Tuning an antibody Fv against a plant MADS-box protein

The target, a MADS-box domain-containing protein from flowering plants (Mesangiospermae): MAGKRERIAIRRIDNLAARQVTFSKRRRGLFKKAEELSILCDAEVGLVVFSATGKLFNFASSRT

The starting antibody Fv: VH: EVQLQQSGAELVRAGSSVKMSCKASGYVSPIAVTNWVKQRPGQGLEWIGYINTYLGTTKYNEKFKGKTTLTVDKSSSTAYMQLRSLTSEDSAVYFCARNEVDHLTNTLEYWGQGTTLTVSS VL: DIQMTQTTSSLSASLGDRVTISCRASQDVYKMLNWYQQKPDGTVSLLIYYSYRLYSGVPSRFSGSGSGTDYSLTISNLEQEDIATYFCQQTDSETDTFGGGTKLEIK

Predicted starting complex, target first:
């Protein structure tokens, strides 16, 4: 019963436009969660993400 | 601190190419991106692209892909930008600006003094 | 591309004034917004990143705020060396874009 809801496999998105939209959404969500972790739990978080197109996105949750 | 020294002003003919340099000195991180920014007289700033100084990989603003080539010489900590098929639209000040990846700022953190390019017809 | 608009292209203020410079994005940029200062001699330096974070070494009279599409840079207690043009930059998209700049003059 714990598996009634199917686990969706994490797979590469084949459609390039959909992949880019998903990357932007997931990256923003990741950065939001990192910020929340810092505020709620007093954590220090640093993130470095390169997109598939080579764009660099940095985030730091605290002043450095 | 990192200091960026750019090559001197250039006066070149339309149709030719130019290659300008940006040398980093000081406490230079091995992993950085060196950005290039264009500023035409009386206009704002326009991002051209960057080069990863460790890997040599590049990211271009699509507007500049056919116009520019970015390279790096790791041994001298010098980045280069070549502009080809020059026209009067390319007359501008060109800045290099460096983002140390482990500083986590996602910014143009250190700036060169700019290189003025004048393209004559 | 995300268009960044600084509607005020120039402004004048007196020494000691509090000045606010606005920047609006054509879509949400999720606080991925930086502020730069360009001095009259052409020198450019970073002031603020991630909407509100003061870069190391920048005087505390500079501050930033905003989220979504609306951002601002505030200079309290304006000083002579603050004569400059101020640019915002978004870094949320694949192509960085800048605002048109706001030139600050001291009367």
């Amino acid at each position: 019963m714990a598996g009634k809801r199917e686990r969706i496999a994490i797979r590469r998105i084949d459609n390039l436009a959909a992949r880019q939209v998903t990357f932007s959404k997931r990256r923003r969500g990741l950065f939001k969660k990192a910020e929340e972790l810092s505020i709620l739990c007093d954590a220090e978080v640093g993130l470095v993400v390169f997109s598939a197109t080579g764009k660099l996105f940095n985030f730091a949750s605290s002043r450095t | 601190e990192v200091q960026l020294q750019q090559s001197g002003a250039e006066l070149v003919r339309a149709g030719s190419s130019v290659k300008m340099s940006c040398k980093a000195s000081g406490y230079v991180s091995p992993i950085a991106v060196t950005n290039w920014v264009k500023q035409r007289p009386g206009q704002g700033l326009e991002w051209i692209g960057y080069i990863n100084t460790y890997l040599g990989t590049t990211k271009y603003n699509e507007k500049f892909k056919g116009k520019t080539t970015l390279t790096v010489d790791k041994s001298s900590s010098t980045a280069y930008m070549q502009l080809r098929s020059l026209t009067s639209e390319d007359s501008a000040v060109y800045f290099c600006a460096r983002n140390e990846v482990d500083h986590l700022t996602n910014t143009l953190e250190y700036w060169g003094q700019g290189t003025t390019l004048t393209v004559s017809s | 591309d995300i268009q960044m608009t600084q509607t005020t292209s120039s402004l004048s203020a007196s020494l000691g004034d509090r000045v606010t410079i606005s920047c609006r994005a054509s879509q949400d940029v999720y606080k991925m917004l930086n502020w730069y200062q360009q001095k009259p001699d052409g020198t450019v330096s970073l002031l603020i990143y991630y909407s509100y974070r003061l870069y190391s070494g920048v005087p505390s009279r500079f501050s930033g705020s905003g989220s979504g599409t609306d951002y601002s840079l505030t200079i309290s207690n304006l000083e002579q060396e603050d004569i400059a043009t101020y640019f915002c930059q978004q870094t949320d998209s694949e192509t960085d874009t800048f605002g048109g700049g706001t030139k600050l003059e001291i009367k």

The site spans a target helix bearing R27, R28, F31 and E35, strands that include V48, F50 and K55 to A60, and loops around T53 and S61. Antibody residues are marked VH or VL, and numbering is sequential along each chain. All structures and outcomes here are computed, with each effect inferred by comparing modelled complexes and none measured. Each variant is built on and compared with the template, the best design up to that point.

Problem: What happens with VH I31Y in CDR-H1 and VH T107V in CDR-H3?

Solution: The variant ranks lower. Neither position holds the target consistently before or after, and VL E94 even gains a hydrogen bond to target S51, so the contacts leave the drop unexplained.

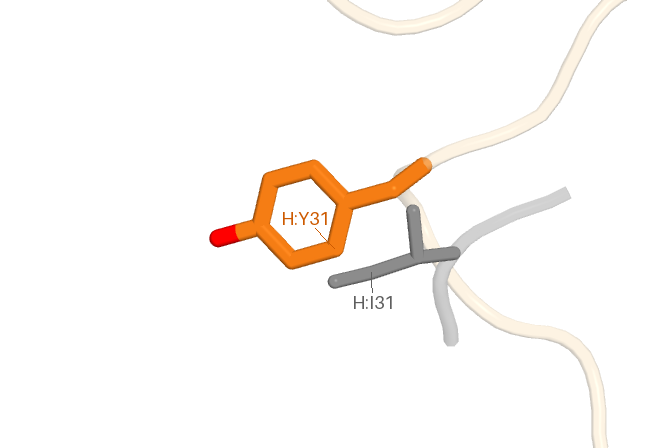
VH I31Y has no target residue near enough to draw; close-ups show old side chains in gray, new ones in orange and target residues in blue. Only one of the repeated predictions is pictured each time, with dashes for its possible hydrogen bonds; some don't hold up in repeat predictions, and the text doesn't count them.

Problem: How does VH L104I in CDR-H3 fare alongside VL R53F in CDR-L2?

Solution: Predicted binding is weaker. In the template, VH L104 rests against target G46 and A60, while VL R53 lies along target S61 and hydrogen-bonds to the backbone of A60 and S61. The variant cannot be placed reliably. Phenylalanine cannot make those bonds, but either mutation could be responsible.

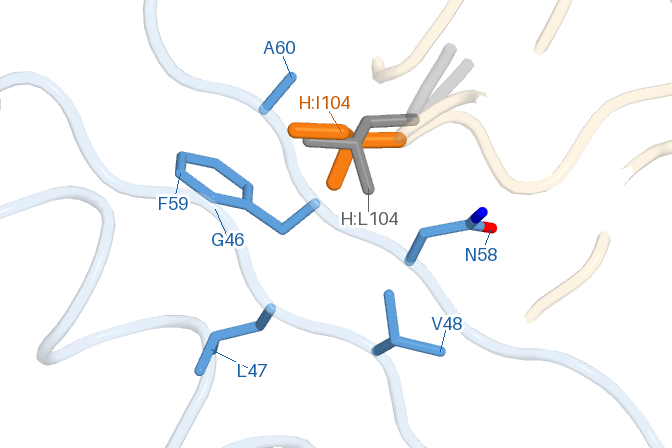
VH L104I with target G46, V48 and A60.

Problem: What does VL D92Y do in CDR-L3?

Solution: It underperforms in silico. The aspartate forms salt bridges with target R27 and R28, and its backbone hydrogen-bonds to R27. With tyrosine, the binding mode becomes uncertain. This lone mutation suggests that the arginines need an acidic partner, which a neutral ring cannot replace.

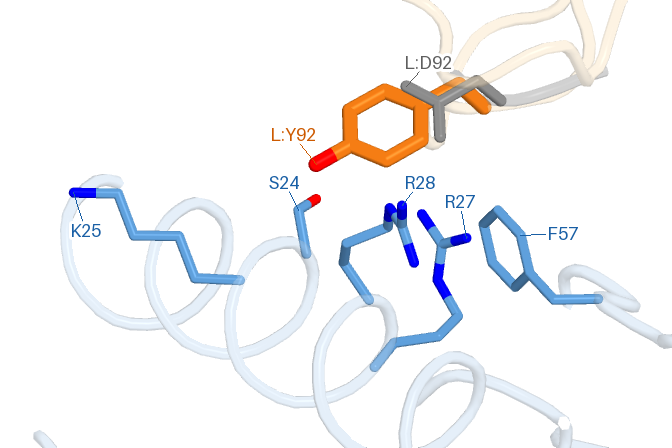
VL D92Y with target R27 and R28.

Problem: What about VL R53L alone?

Solution: The ranking is about unchanged, and the template stays. Leucine gives up the hydrogen bonds to the backbone of target A60 and S61 but still lies against S61, while VL K31 gains a salt bridge to target E35. The retained packing and new charge pair may offset the loss.

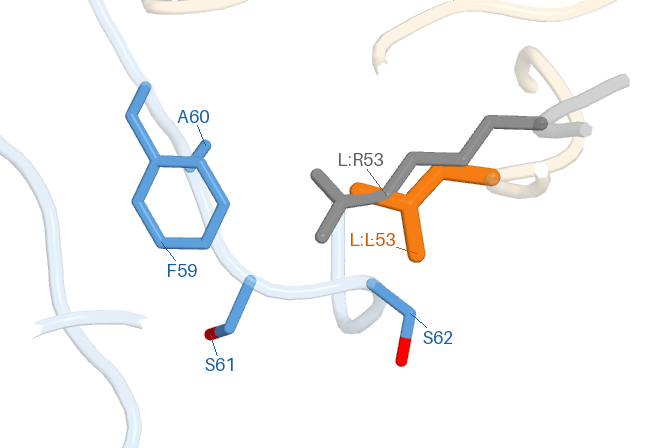
VL R53L with target A60 and S61.

Problem: How do VL Y50D and VL R53T work together in CDR-L2?

Solution: The pair is predicted to bind worse. VL Y50 hydrogen-bonds to target E35 and leans on both E35 and F59, and the variant has no dependable placement. Aspartate removes the ring and would put a negative charge beside E35. That is a plausible cause, though threonine also lacks the reach of VL R53.

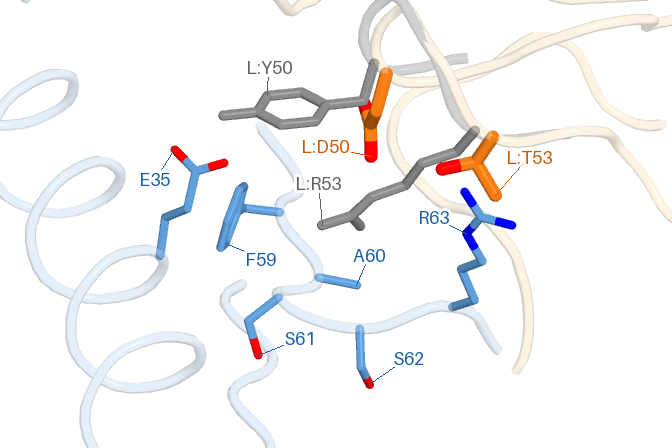
VL Y50D and R53T, overlaid on the earlier pose, with target E35, F59, A60 and S61.

Problem: What follows from VL Y30L in CDR-L1 with VL D96V in CDR-L3?

Solution: Predicted binding is far weaker. VL Y30 lies against target R28, and VL D96 forms a salt bridge with target K55. The variant trades an aromatic face and a charge for aliphatic groups, and its position on the target is unresolved. Either loss could matter.

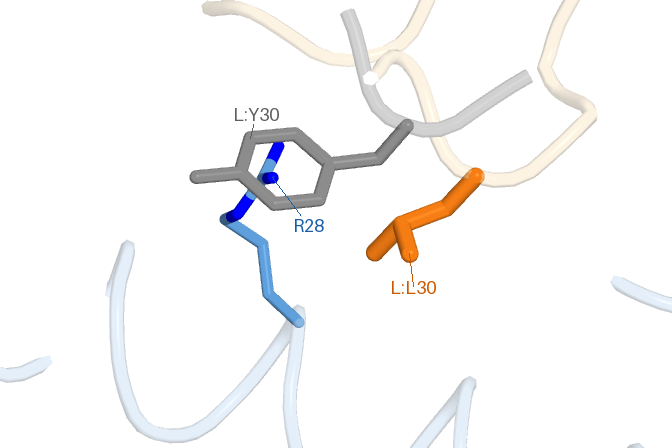
VL Y30L with target R28.

Problem: What is the effect of VL R53H with VL E94L in CDR-L3?

Solution: This combination ranks lower. Leucine cannot keep the hydrogen bond from VL E94 to target T53, and histidine has less reach than arginine toward the target backbone at A60 and S61. No trustworthy pose emerges to tell these effects apart.

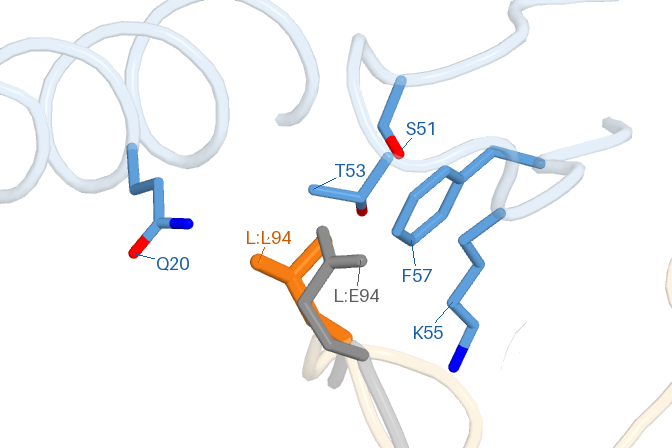
VL E94L with target S51, T53 and K55.

Problem: What happens when VH L104I is paired with VH E109Y, also in CDR-H3?

Solution: The variant outperforms the template in silico and replaces it. VH Y109 hydrogen-bonds to target N58, where glutamate had no lasting contact, while VH I104 lets go of target G46 and A60. The antibody settles differently: VH I31 meets target F50, and VH Y50 trades hydrogen bonds to the backbone of target G54 and L56 for bonds to T53. Tyrosine's longer reach may be what helps, but neither mutation is tested alone.

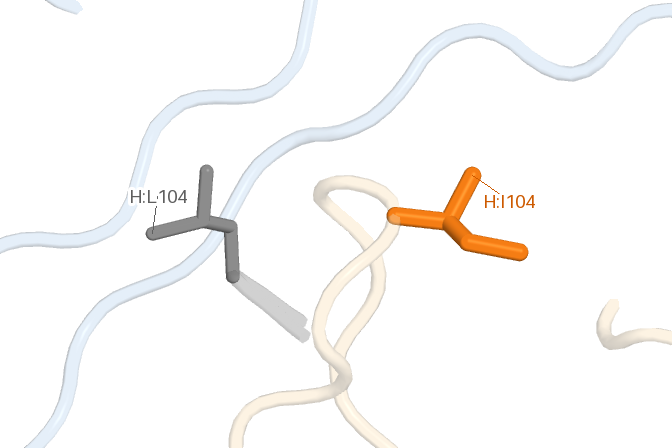
VH L104I, with the old binder overlaid on the new pose and no target residue near enough to draw.

Problem: How does the template respond to VH L55I in CDR-H2 and VL Y50R?

Solution: The variant ranks far lower. VH L55 only grazes target G54, whereas VL Y50 engages target E35 and F59. Arginine could in principle pair with E35, yet no convincing complex forms. Both replacements of VL Y50 remove its ring, hinting that the ring matters, although each comes with a second mutation.

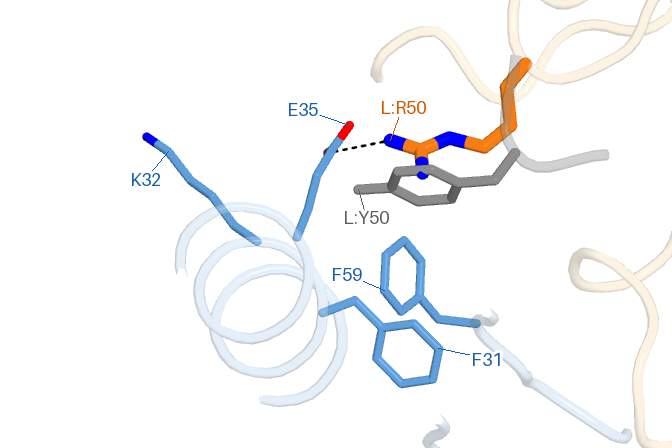
VL Y50R with target F31, E35 and F59.

Problem: What do VH T105G and VH T107V do together in CDR-H3?

Solution: This variant is predicted to bind better and becomes the template. VH T105 sat against target G46, and glycine just brushes V48. VH T107 touched and hydrogen-bonded to target N58; valine drops the bond but nestles against V48, L56 and N58. VL M32 gains contact with target F31, while VH V101 leaves target V48 and VL R53 loses a hydrogen bond to target S38.

A nonpolar side chain seems to suit the V48 and L56 patch. However, VH T107V also appeared in a lower-ranked variant, where it did not engage the target, so any benefit probably depends on the surrounding loop.

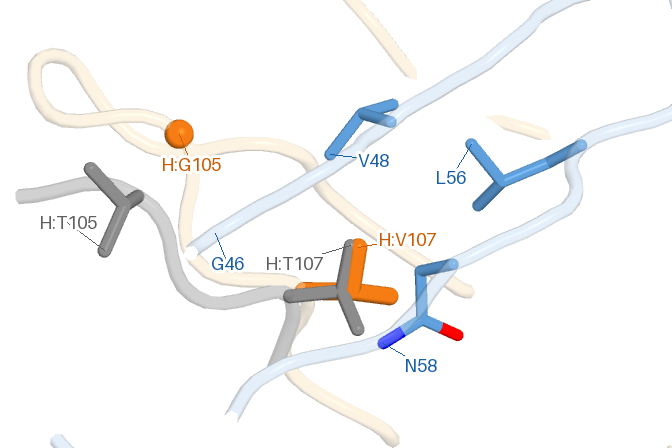
VH T107V and T105G with target G46, V48, L56 and N58.

Problem: What does VL R53E do on this template?

Solution: Predicted binding is much weaker. Arginine here lies along target S61 and hydrogen-bonds to the backbone of A60, and with glutamate the pose is indeterminate. Since neutral leucine was tolerated earlier, introducing a negative charge may hurt more than losing the positive one.

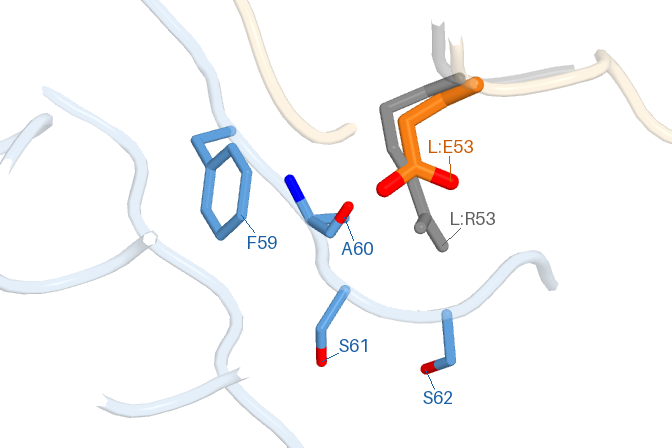
VL R53E, overlaid on the earlier pose, with target A60 and S61.

Problem: How do VH T57S in CDR-H2 and VL K31G in CDR-L1 fare?

Solution: They underperform by a wide margin in silico. Serine keeps threonine's hydrogen bond to the backbone of target T53, but glycine loses lysine's packing and salt bridge with target E35. The Fv repositions, separating VH V107 from target N58 and VL M32 from target F31. VH V101 moves from target F50 to V48, and VH L55 and K59 meet target F50 and T53, respectively. The missing lysine is the likelier cause, though it is not isolated.

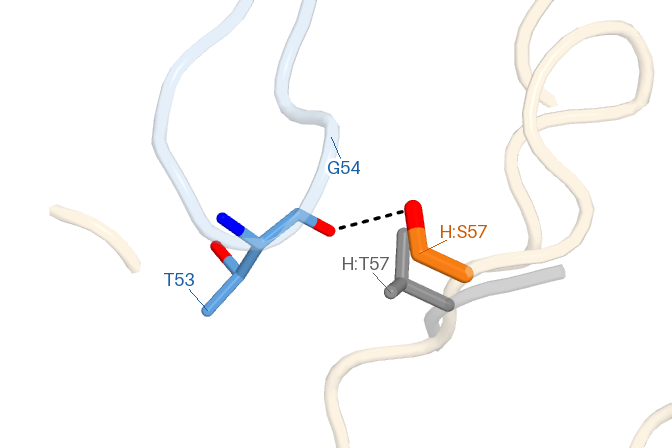
VH T57S with target T53 and G54.

Problem: What happens with VL R53G?

Solution: The ranking falls sharply. Glycine has no side chain to rest on target S61 or reach the A60 backbone, and the model finds no secure placement. Together with the leucine and glutamate results, this suggests that the position needs some bulk without negative charge.

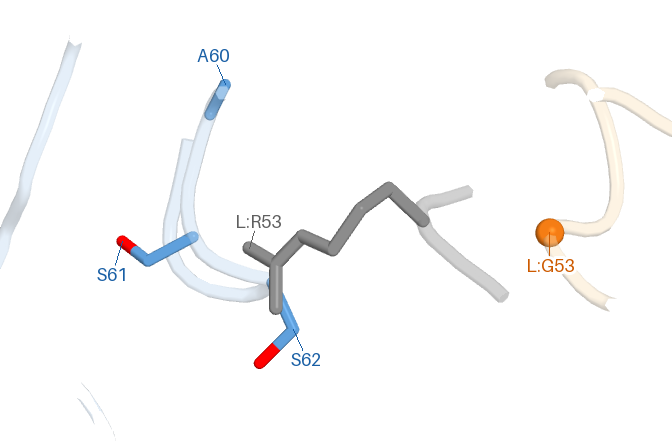
VL R53G with target A60 and S61.

Problem: What about VL D96A alone?

Solution: It is predicted to bind far worse. Alanine removes the salt bridge to target K55, and the docking becomes unreliable. As a single mutation it points to that charge pair as an anchor, consistent with the earlier variant carrying VL D96V.

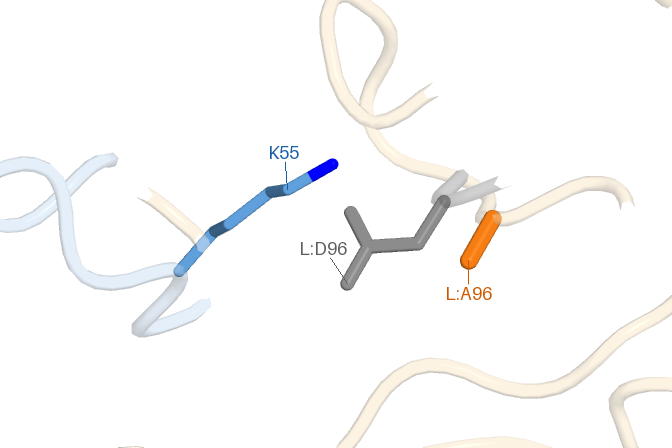
VL D96A with target K55.

Problem: What comes of VH A32S in CDR-H1 with VL S93D in CDR-L3?

Solution: Predicted binding is essentially the same, so the template is kept. VH position 32 stays off the target with either residue. VL position 93 hydrogen-bonds to target K55 through its own backbone, which probably explains why a different side chain is tolerated.

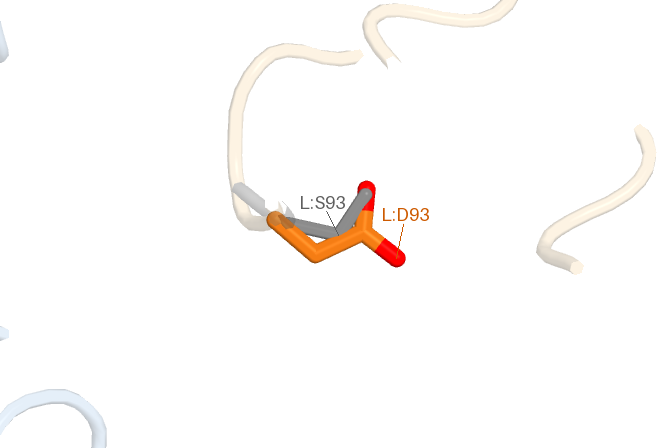
VL S93D, with no target residue near enough to draw.

Problem: What does VH N106Q do in CDR-H3?

Solution: The variant ranks higher and is carried forward. Asparagine rests against target T64, while the longer glutamine makes only glancing contact with it. The contacts do not account for the gain.

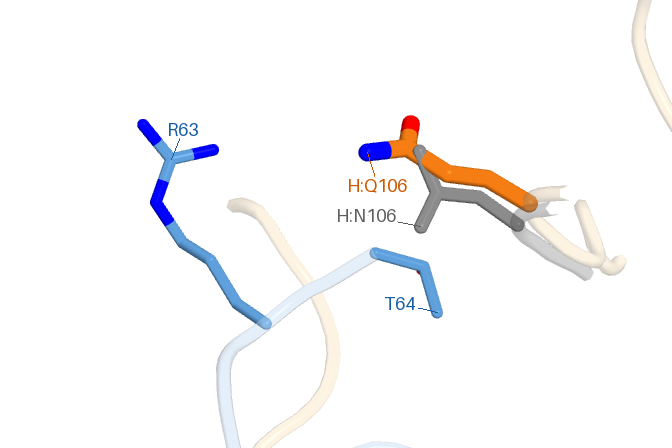
VH N106Q with target R63 and T64.

That variant is the best overall. It carries VH L104I, T105G, N106Q, T107V and E109Y, all in CDR-H3, and ranks far higher than the start, with moderate confidence in its predicted interface.

The final design: VH: EVQLQQSGAELVRAGSSVKMSCKASGYVSPIAVTNWVKQRPGQGLEWIGYINTYLGTTKYNEKFKGKTTLTVDKSSSTAYMQLRSLTSEDSAVYFCARNEVDHIGQVLYYWGQGTTLTVSS VL: DIQMTQTTSSLSASLGDRVTISCRASQDVYKMLNWYQQKPDGTVSLLIYYSYRLYSGVPSRFSGSGSGTDYSLTISNLEQEDIATYFCQQTDSETDTFGGGTKLEIK

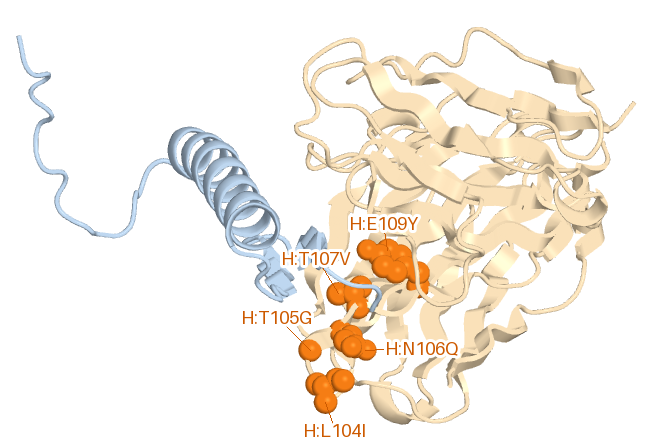
The whole final complex, with the target pale blue, the binder pale orange and side chains that differ from the start as orange spheres.

Against this target, the predictions favor matched charges from VL: acidic D92 facing target R27 and R28, and acidic D96 facing target K55. Target E35 is met by VL K31 and the hydroxyls of VL Y50 and Y52, with the Y50 ring also covering target F31 and F59. Keeping these looks wise, though the evidence for VL K31 and Y50 comes from paired mutations. Beside target A60 and S61, VL position 53 does well with arginine and tolerated leucine on the starting design.

On the strands, the favored design sets nonpolar VH V107 against target V48 and L56, VH I31 and V101 against target F50, and the hydrogen-bonding VH Y109 at target N58. VH Y50, N52 and T57, along with VL E94, supply polar contacts around target T53 and G54. The predictions argue against neutralizing VL D92 or D96, placing glycine or glutamate at VL position 53, and, less certainly, stripping away the partners of target E35.